The target was a bacterial protein-tyrosine-phosphatase.

Target sequence: MIRVLFICHGNICRSPMAEFLFRDLLIKKGLHRDFFVASAATSREEIGNGVYPPAKKKLSSLGIDCSDKTARQVTKQDYEAFDYLLVMDEYNNKNLMRILSDDPQKKVYRLLDFSSRPRDIADPWYTGNFDITQGDIMEGLEAFLAFVISHHLQQNT

Starting minibinder sequence: GVEERLKELEEKIKGASKEEAKKAVREFMFEVAKEMVENEDDPDAKKAGAILREGAVRIKRELENQ

Backbone model:
Amino acid sequence: MIRVLFICHGNICRSPMAEFLFRDLLIKKGLHRDFFVASAATSREEIGNGVYPPAKKKLSSLGIDCSDKTARQVTKQDYEAFDYLLVMDEYNNKNLMRILSDDPQKKVYRLLDFSSRPRDIADPWYTGNFDITQGDIMEGLEAFLAFVISHHLQQNT
Amino acid sequence: GVEERLKELEEKIKGASKEEAKKAVREFMFEVAKEMVENEDDPDAKKAGAILREGAVRIKRELENQ
Repeated sequence: MIRVLFICHGNICRSPMAEFLFRDLLIKKGLHRDFFVASAATSREEIGNGVYPPAKKKLSSLGIDCSDKTARQVTKQDYEAFDYLLVMDEYNNKNLMRILSDDPQKKVYRLLDFSSRPRDIADPWYTGNFDITQGDIMEGLEAFLAFVISHHLQQNT
Repeated sequence: GVEERLKELEEKIKGASKEEAKKAVREFMFEVAKEMVENEDDPDAKKAGAILREGAVRIKRELENQ
């Protein structure tokens, strides 16, 4: 079982999109049983709120229901509970370190660092562009999954 | 109108604490985002929503710089 936590500022746009898109990707590849997927925020601003309407609409257009998802803040216990903590941008990373203090097990990565073009995923709350954000997330998710398969699931015994 | 809604937001936050102002902007943005989704087939509503969103982003960034 590989445990993956997606993290952004508010847990209403980027990280819920990543959570639900990754779960859908895993189902399509027959890998769902090998993973546990969740998402959380660095901020307390949106705790209890649902997924942001345009993000929810993007997921719904793909047949993905996120109606039960509510925002929560990441905790120090999440560091022990998850194998990978995947942030969307460097600002997320900075704020995550203020909560965790350290990353001694090297669990924290920026999602697109797994891709061939490491970069931030822009916050669509500010840009308004959920299509670009979805594309960037999918690029990172596919690259991350390829990395995990090569390092964790392709054992000969 | 668009200008009137943005002026109303600015007046609402004028005497508010920084945290109250941030909350008001978040609530305004949520409502604008919902309206844009509900009226996605109306080009005038999309244009108005984009202007409202951009105005609220500007206001949010100004609050963060205080």

All structures and effects described here came from computation, and none was measured in an experiment.

The first variant carried E40Y, in a binder loop where Glu40 formed a salt bridge with the target's Lys57. It ranked worse than the starting design and was dropped. Tyr40 lay against Lys57 without the charge pairing. The lost charge was not necessarily the cause, since a bulky ring may simply have fitted this loop poorly.

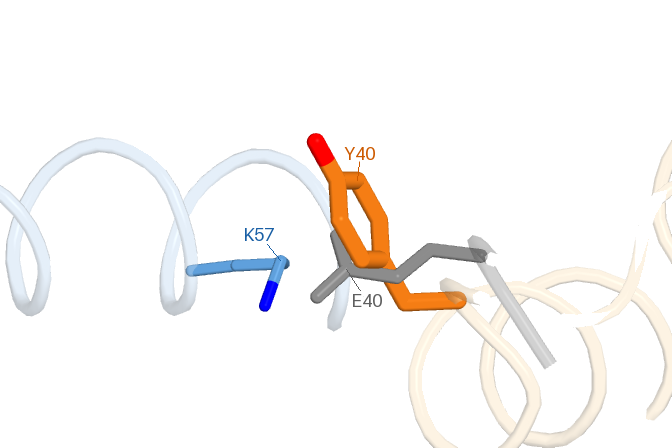
E40Y beside the target's Lys57, with the old side chain in gray, the new one in orange and the target in blue. Only one of the repeated predictions is pictured each time, with dashes for its possible hydrogen bonds; the text goes by what most predictions agree on, which may be fewer bonds.

R26K changed an arginine in the binder's second helix that rested against the target's Glu45. Predicted affinity decreased, so Arg26 stayed. Lys26 made a hydrogen bond to the backbone of Glu45. Both side chains are positive, which suggested that arginine's longer reach or flat guanidinium group mattered beyond charge alone.

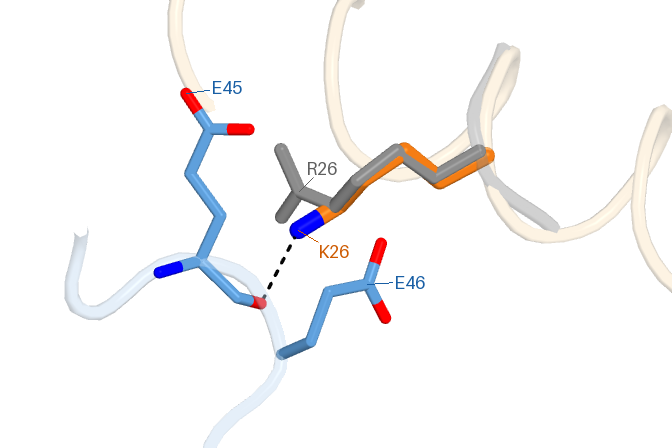
R26K with the target's Glu45 and Glu46.

In the same helix, F30W replaced a phenylalanine that touched the target's Tyr52 and Pro53. Predicted affinity increased greatly, and this variant became the best design so far. Trp30 kept those contacts, reached the target's Ile12 and Asn49, and formed a hydrogen bond with its Glu46. The larger indole probably covered this loop surface more fully, while its NH supplied a donor that phenylalanine lacks.

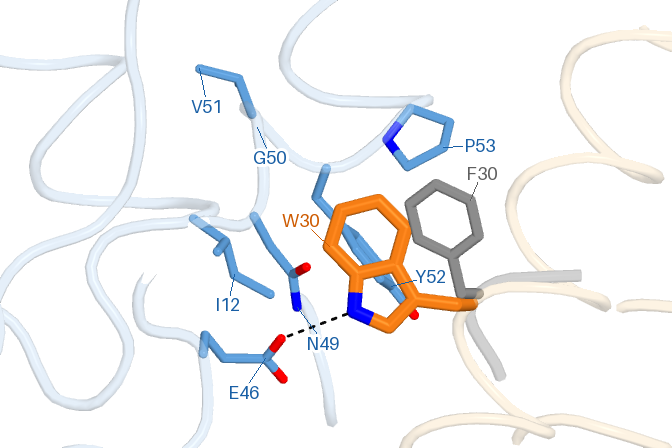
F30W among the target's Ile12, Glu46, Asn49, Tyr52 and Pro53.

With Trp30 in place, K60Y was tried in the binder's third helix, where Lys60 lay against the target's Trp125 and hydrogen-bonded to its Tyr126. The predicted effect was positive, and the swap was carried forward alongside F30W. Tyr60 packed against both residues, so a ring likely suited this aromatic patch better than a flexible, charged chain. Nearby binder residues may have contributed too: Arg53 gained a hydrogen bond to the Trp125 backbone, Arg61 came against Tyr126, and Glu64 hydrogen-bonded to it. The binder's Ala33 lost contact with the target's Pro54.

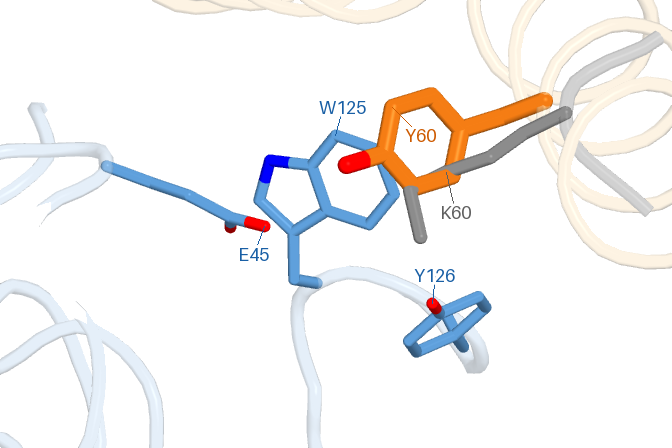
K60Y with the target's Glu45, Trp125 and Tyr126.

R26Y returned to the binder's Arg26, which in the best design so far both touched the target's Glu45 and formed a salt bridge with its Glu46. This variant ranked far worse and was set aside. Tyr26 hydrogen-bonded to Glu45 and contacted the target's Trp125, but the salt bridge was gone. So were the hydrogen bonds from the binder's Arg53 to the Trp125 backbone and from its Glu64 to the target's Tyr126. A neutral ring seemed a poor substitute for arginine beside these acidic residues.

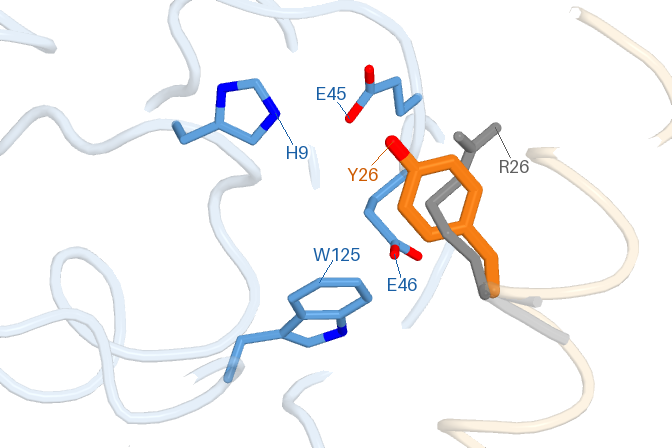
R26Y near the target's His9, Glu45, Glu46 and Trp125.

E64Q altered the third helix at Glu64, which leaned on the target's Tyr126 and hydrogen-bonded to it. Predicted affinity was essentially unchanged, and Glu64 was retained. Gln64 preserved the hydrogen bond but not the packing, suggesting that the negative charge added little here.

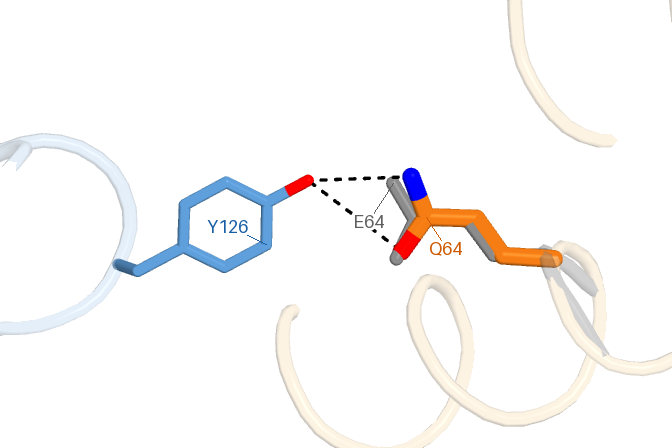
E64Q next to the target's Tyr126.

Next came M29F in the second helix. The binder's Met29 packed against the target's Trp125, and its backbone hydrogen-bonded to the target's Tyr52. The swap was expected to hurt badly and was not kept. Phe29 preserved both interactions, while the binder's Arg26 and Ala33 gained contacts with the target's Trp125 and Pro54, respectively. The contacts therefore did not explain the result. One possibility was that flexible methionine fitted a space that a rigid ring could occupy only with strain.

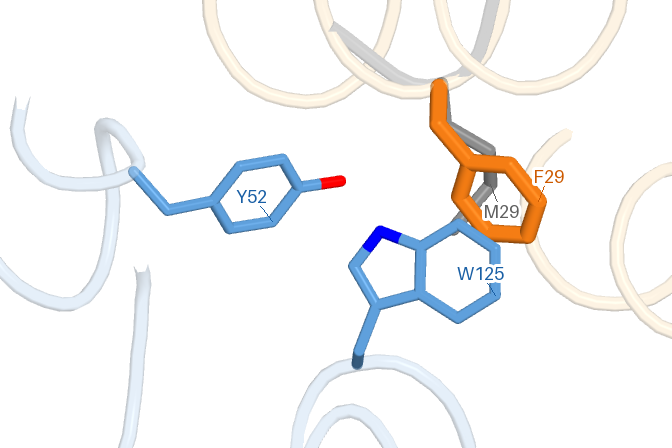
M29F with the target's Tyr52 and Trp125.

R61Q exchanged a third-helix arginine that lay against the target's Tyr126. The variant ranked about level with the best design so far, which kept Arg61. Gln61 made the same contact, so this packing apparently did not depend on a positive charge.

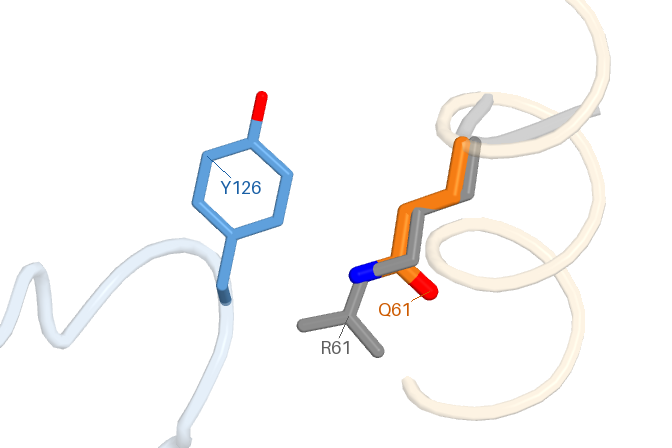
R61Q beside the target's Tyr126.

R26H put histidine in place of the binder's Arg26, the neighbor of the target's Glu45 and salt-bridge partner of its Glu46. Predicted affinity decreased sharply, and the swap was discarded. His26 hydrogen-bonded to Glu46 and touched the target's Trp125, and the binder's Arg53 gained a hydrogen bond to the backbone of the target's Thr127. Histidine is shorter and mostly neutral, so it probably could not replace the charge pairing. Together with the lysine and tyrosine variants, this pointed to a need for both the charge and the shape of arginine.

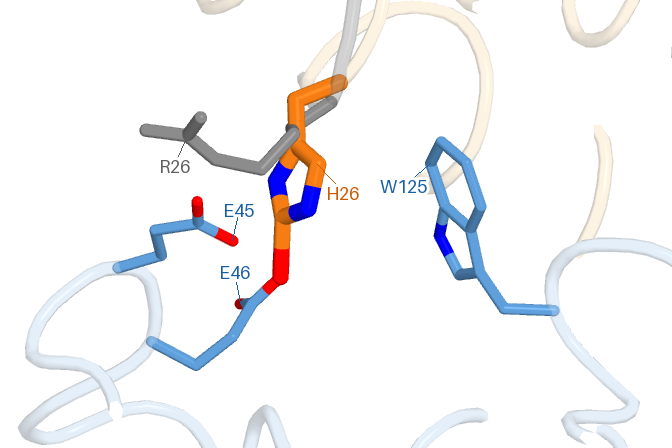
R26H with the target's Glu45, Glu46 and Trp125.

E40D shortened the binder's loop residue Glu40, which by then packed against the target's Lys57 as well as forming a salt bridge with it. The predicted effect was neutral, and Glu40 stayed. Asp40 maintained both interactions, perhaps because the loop and the lysine were flexible enough to accommodate a shorter acid.

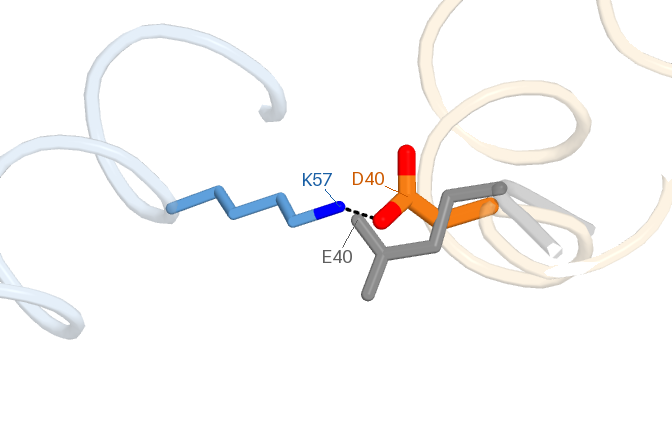
E40D next to the target's Lys57.

With E64I, a branched hydrophobic residue replaced the binder glutamate that touched and hydrogen-bonded to the target's Tyr126. The ranking hardly moved, so the swap was not adopted. Ile64 only grazed Tyr126, while a salt bridge appeared between the binder's Lys22 and the target's Glu45. Either the lost hydrogen bond was worth little or the new pairing offset it.

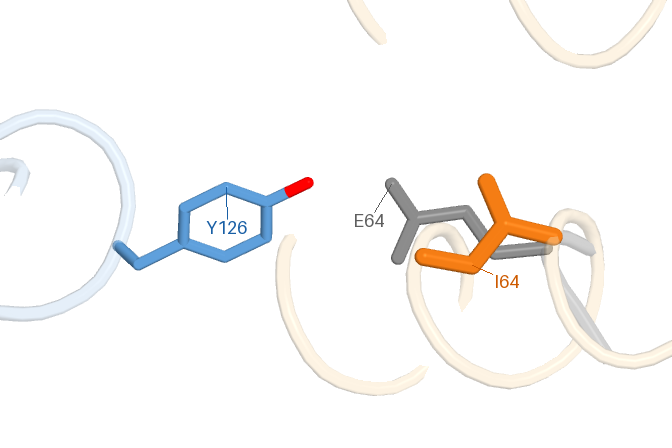
E64I with the target's Tyr126.

E40N placed an amide in the binder loop where Glu40 paired with the target's Lys57. Predicted affinity held steady, leaving the best design so far as it was. Asn40 packed against Lys57 and hydrogen-bonded to it, and the binder's Arg53 gained a hydrogen bond to the target's Thr127 backbone. A neutral polar contact appeared to serve about as well as the salt bridge.

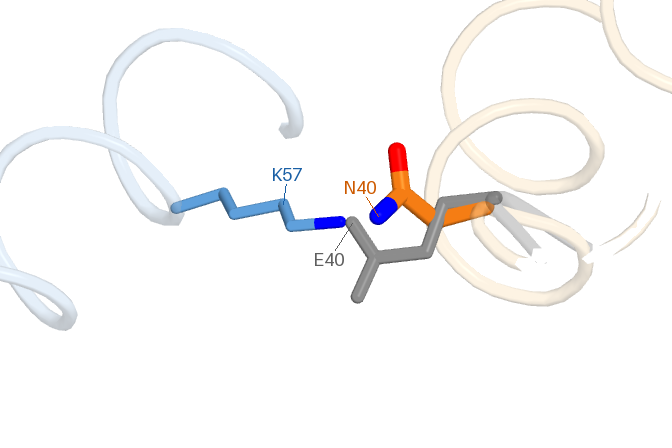
E40N beside the target's Lys57.

E64R reversed the charge of the binder's Glu64, which met the target's Tyr126 through packing and a hydrogen bond. It was expected neither to help nor to hurt and was not carried forward. Arg64 also hydrogen-bonded to Tyr126. A tyrosine hydroxyl can both donate and accept, which may be why acidic, neutral and basic partners were all accommodated.

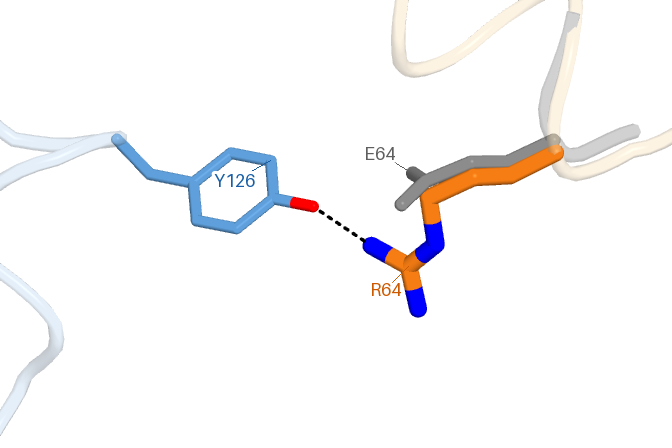
E64R near the target's Tyr126.

E40A cut the binder's Glu40, the salt-bridge partner of the target's Lys57, down to a methyl side chain. This variant ranked about the same, and Glu40 again remained. Ala40 scarcely reached Lys57, and the hydrogen bond from the binder's Arg53 to the target's Thr127 backbone reappeared. The salt bridge thus looked dispensable. That made bulk the likelier problem with tyrosine, although E40Y had been tested only in the starting design.

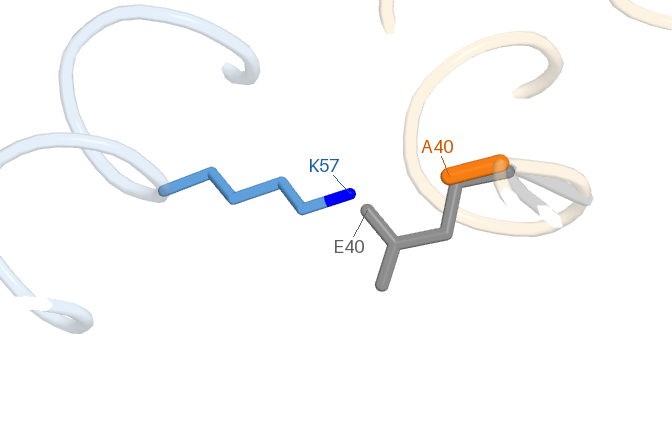
E40A with the target's Lys57.

E64L introduced leucine where the binder's Glu64 rested on and hydrogen-bonded to the target's Tyr126. There was no appreciable change in predicted affinity, and the swap was left out. Like isoleucine, Leu64 made only marginal contact with Tyr126, and the binder's Lys22 paired with the target's Glu45. Since polar and nonpolar replacements fared alike, position 64 probably contributed little.

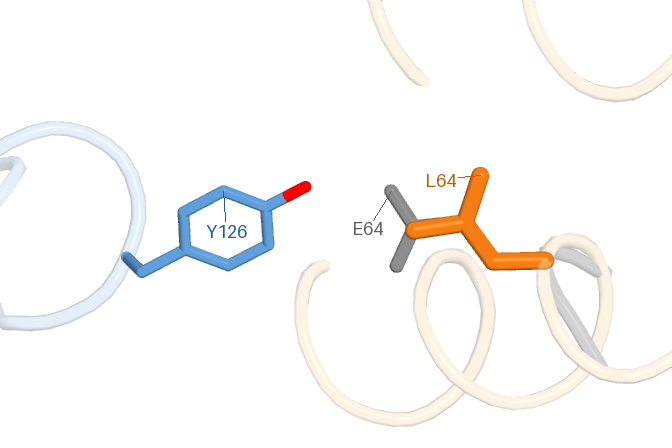
E64L next to the target's Tyr126.

W30I replaced the binder's Trp30, which contacted the target's Ile12, Asn49, Tyr52 and Pro53 and hydrogen-bonded to its Glu46. The predicted effect was negative, so Trp30 was kept. Ile30 touched only Tyr52. Elsewhere, the binder's Lys22 formed a salt bridge with the target's Glu45, and the binder's Ala33 regained the target's Pro54. These gains apparently could not make up for the indole's broad surface and hydrogen bond.

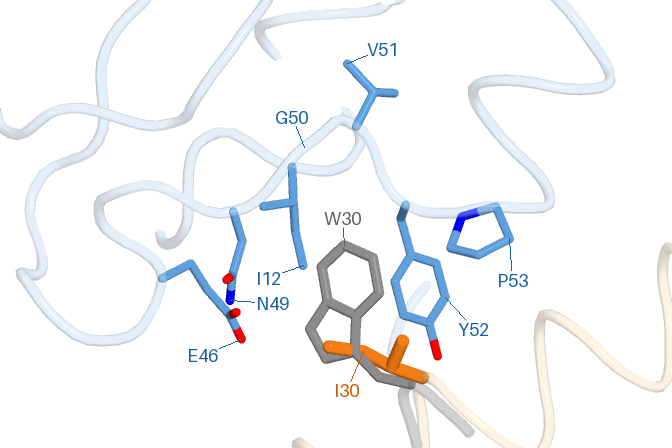
W30I among the target's Ile12, Glu46, Asn49, Tyr52 and Pro53.

The best design overall was F30W+K60Y. It ranked far better than the starting design, and its interface was predicted with confidence.

Final sequence: GVEERLKELEEKIKGASKEEAKKAVREFMWEVAKEMVENEDDPDAKKAGAILREGAVRIYRELENQ

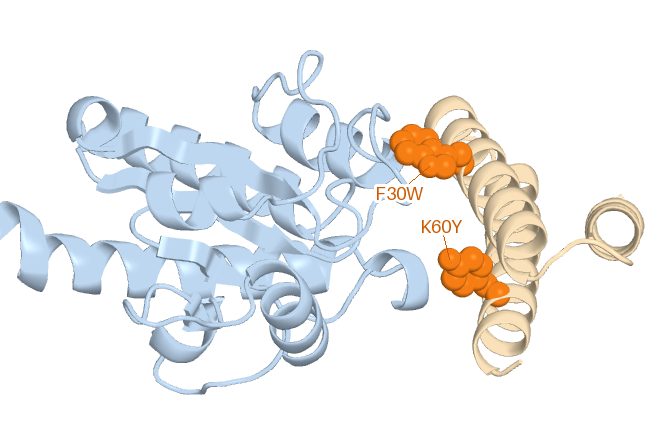
The whole final complex, with the target in pale blue, the binder in pale orange and the side chains changed by F30W+K60Y as orange spheres.

Against this target, the predictions favored aromatic side chains at binder positions 30 and 60. Tryptophan at 30 spanned the target's Ile12, Asn49, Tyr52 and Pro53 and hydrogen-bonded to Glu46, while tyrosine at 60 lay against the target's Trp125 and Tyr126. They also favored keeping arginine at 26, facing the target's acidic Glu45 and Glu46, and methionine over phenylalanine at 29, beside Trp125. The binder's Ala33, Val37, Arg53 and Val57 completed the interface but were never varied.

Binder positions 40 and 64 tolerated a range of side chains, and 61 accepted glutamine, all without predicted gain. The choices to avoid, by these predictions, were lysine or a ring at 26, phenylalanine at 29, a smaller side chain at 30 and tyrosine at 40. Added aromatic bulk was expected to help only at particular sites, and new contacts alone did not guarantee a better ranking.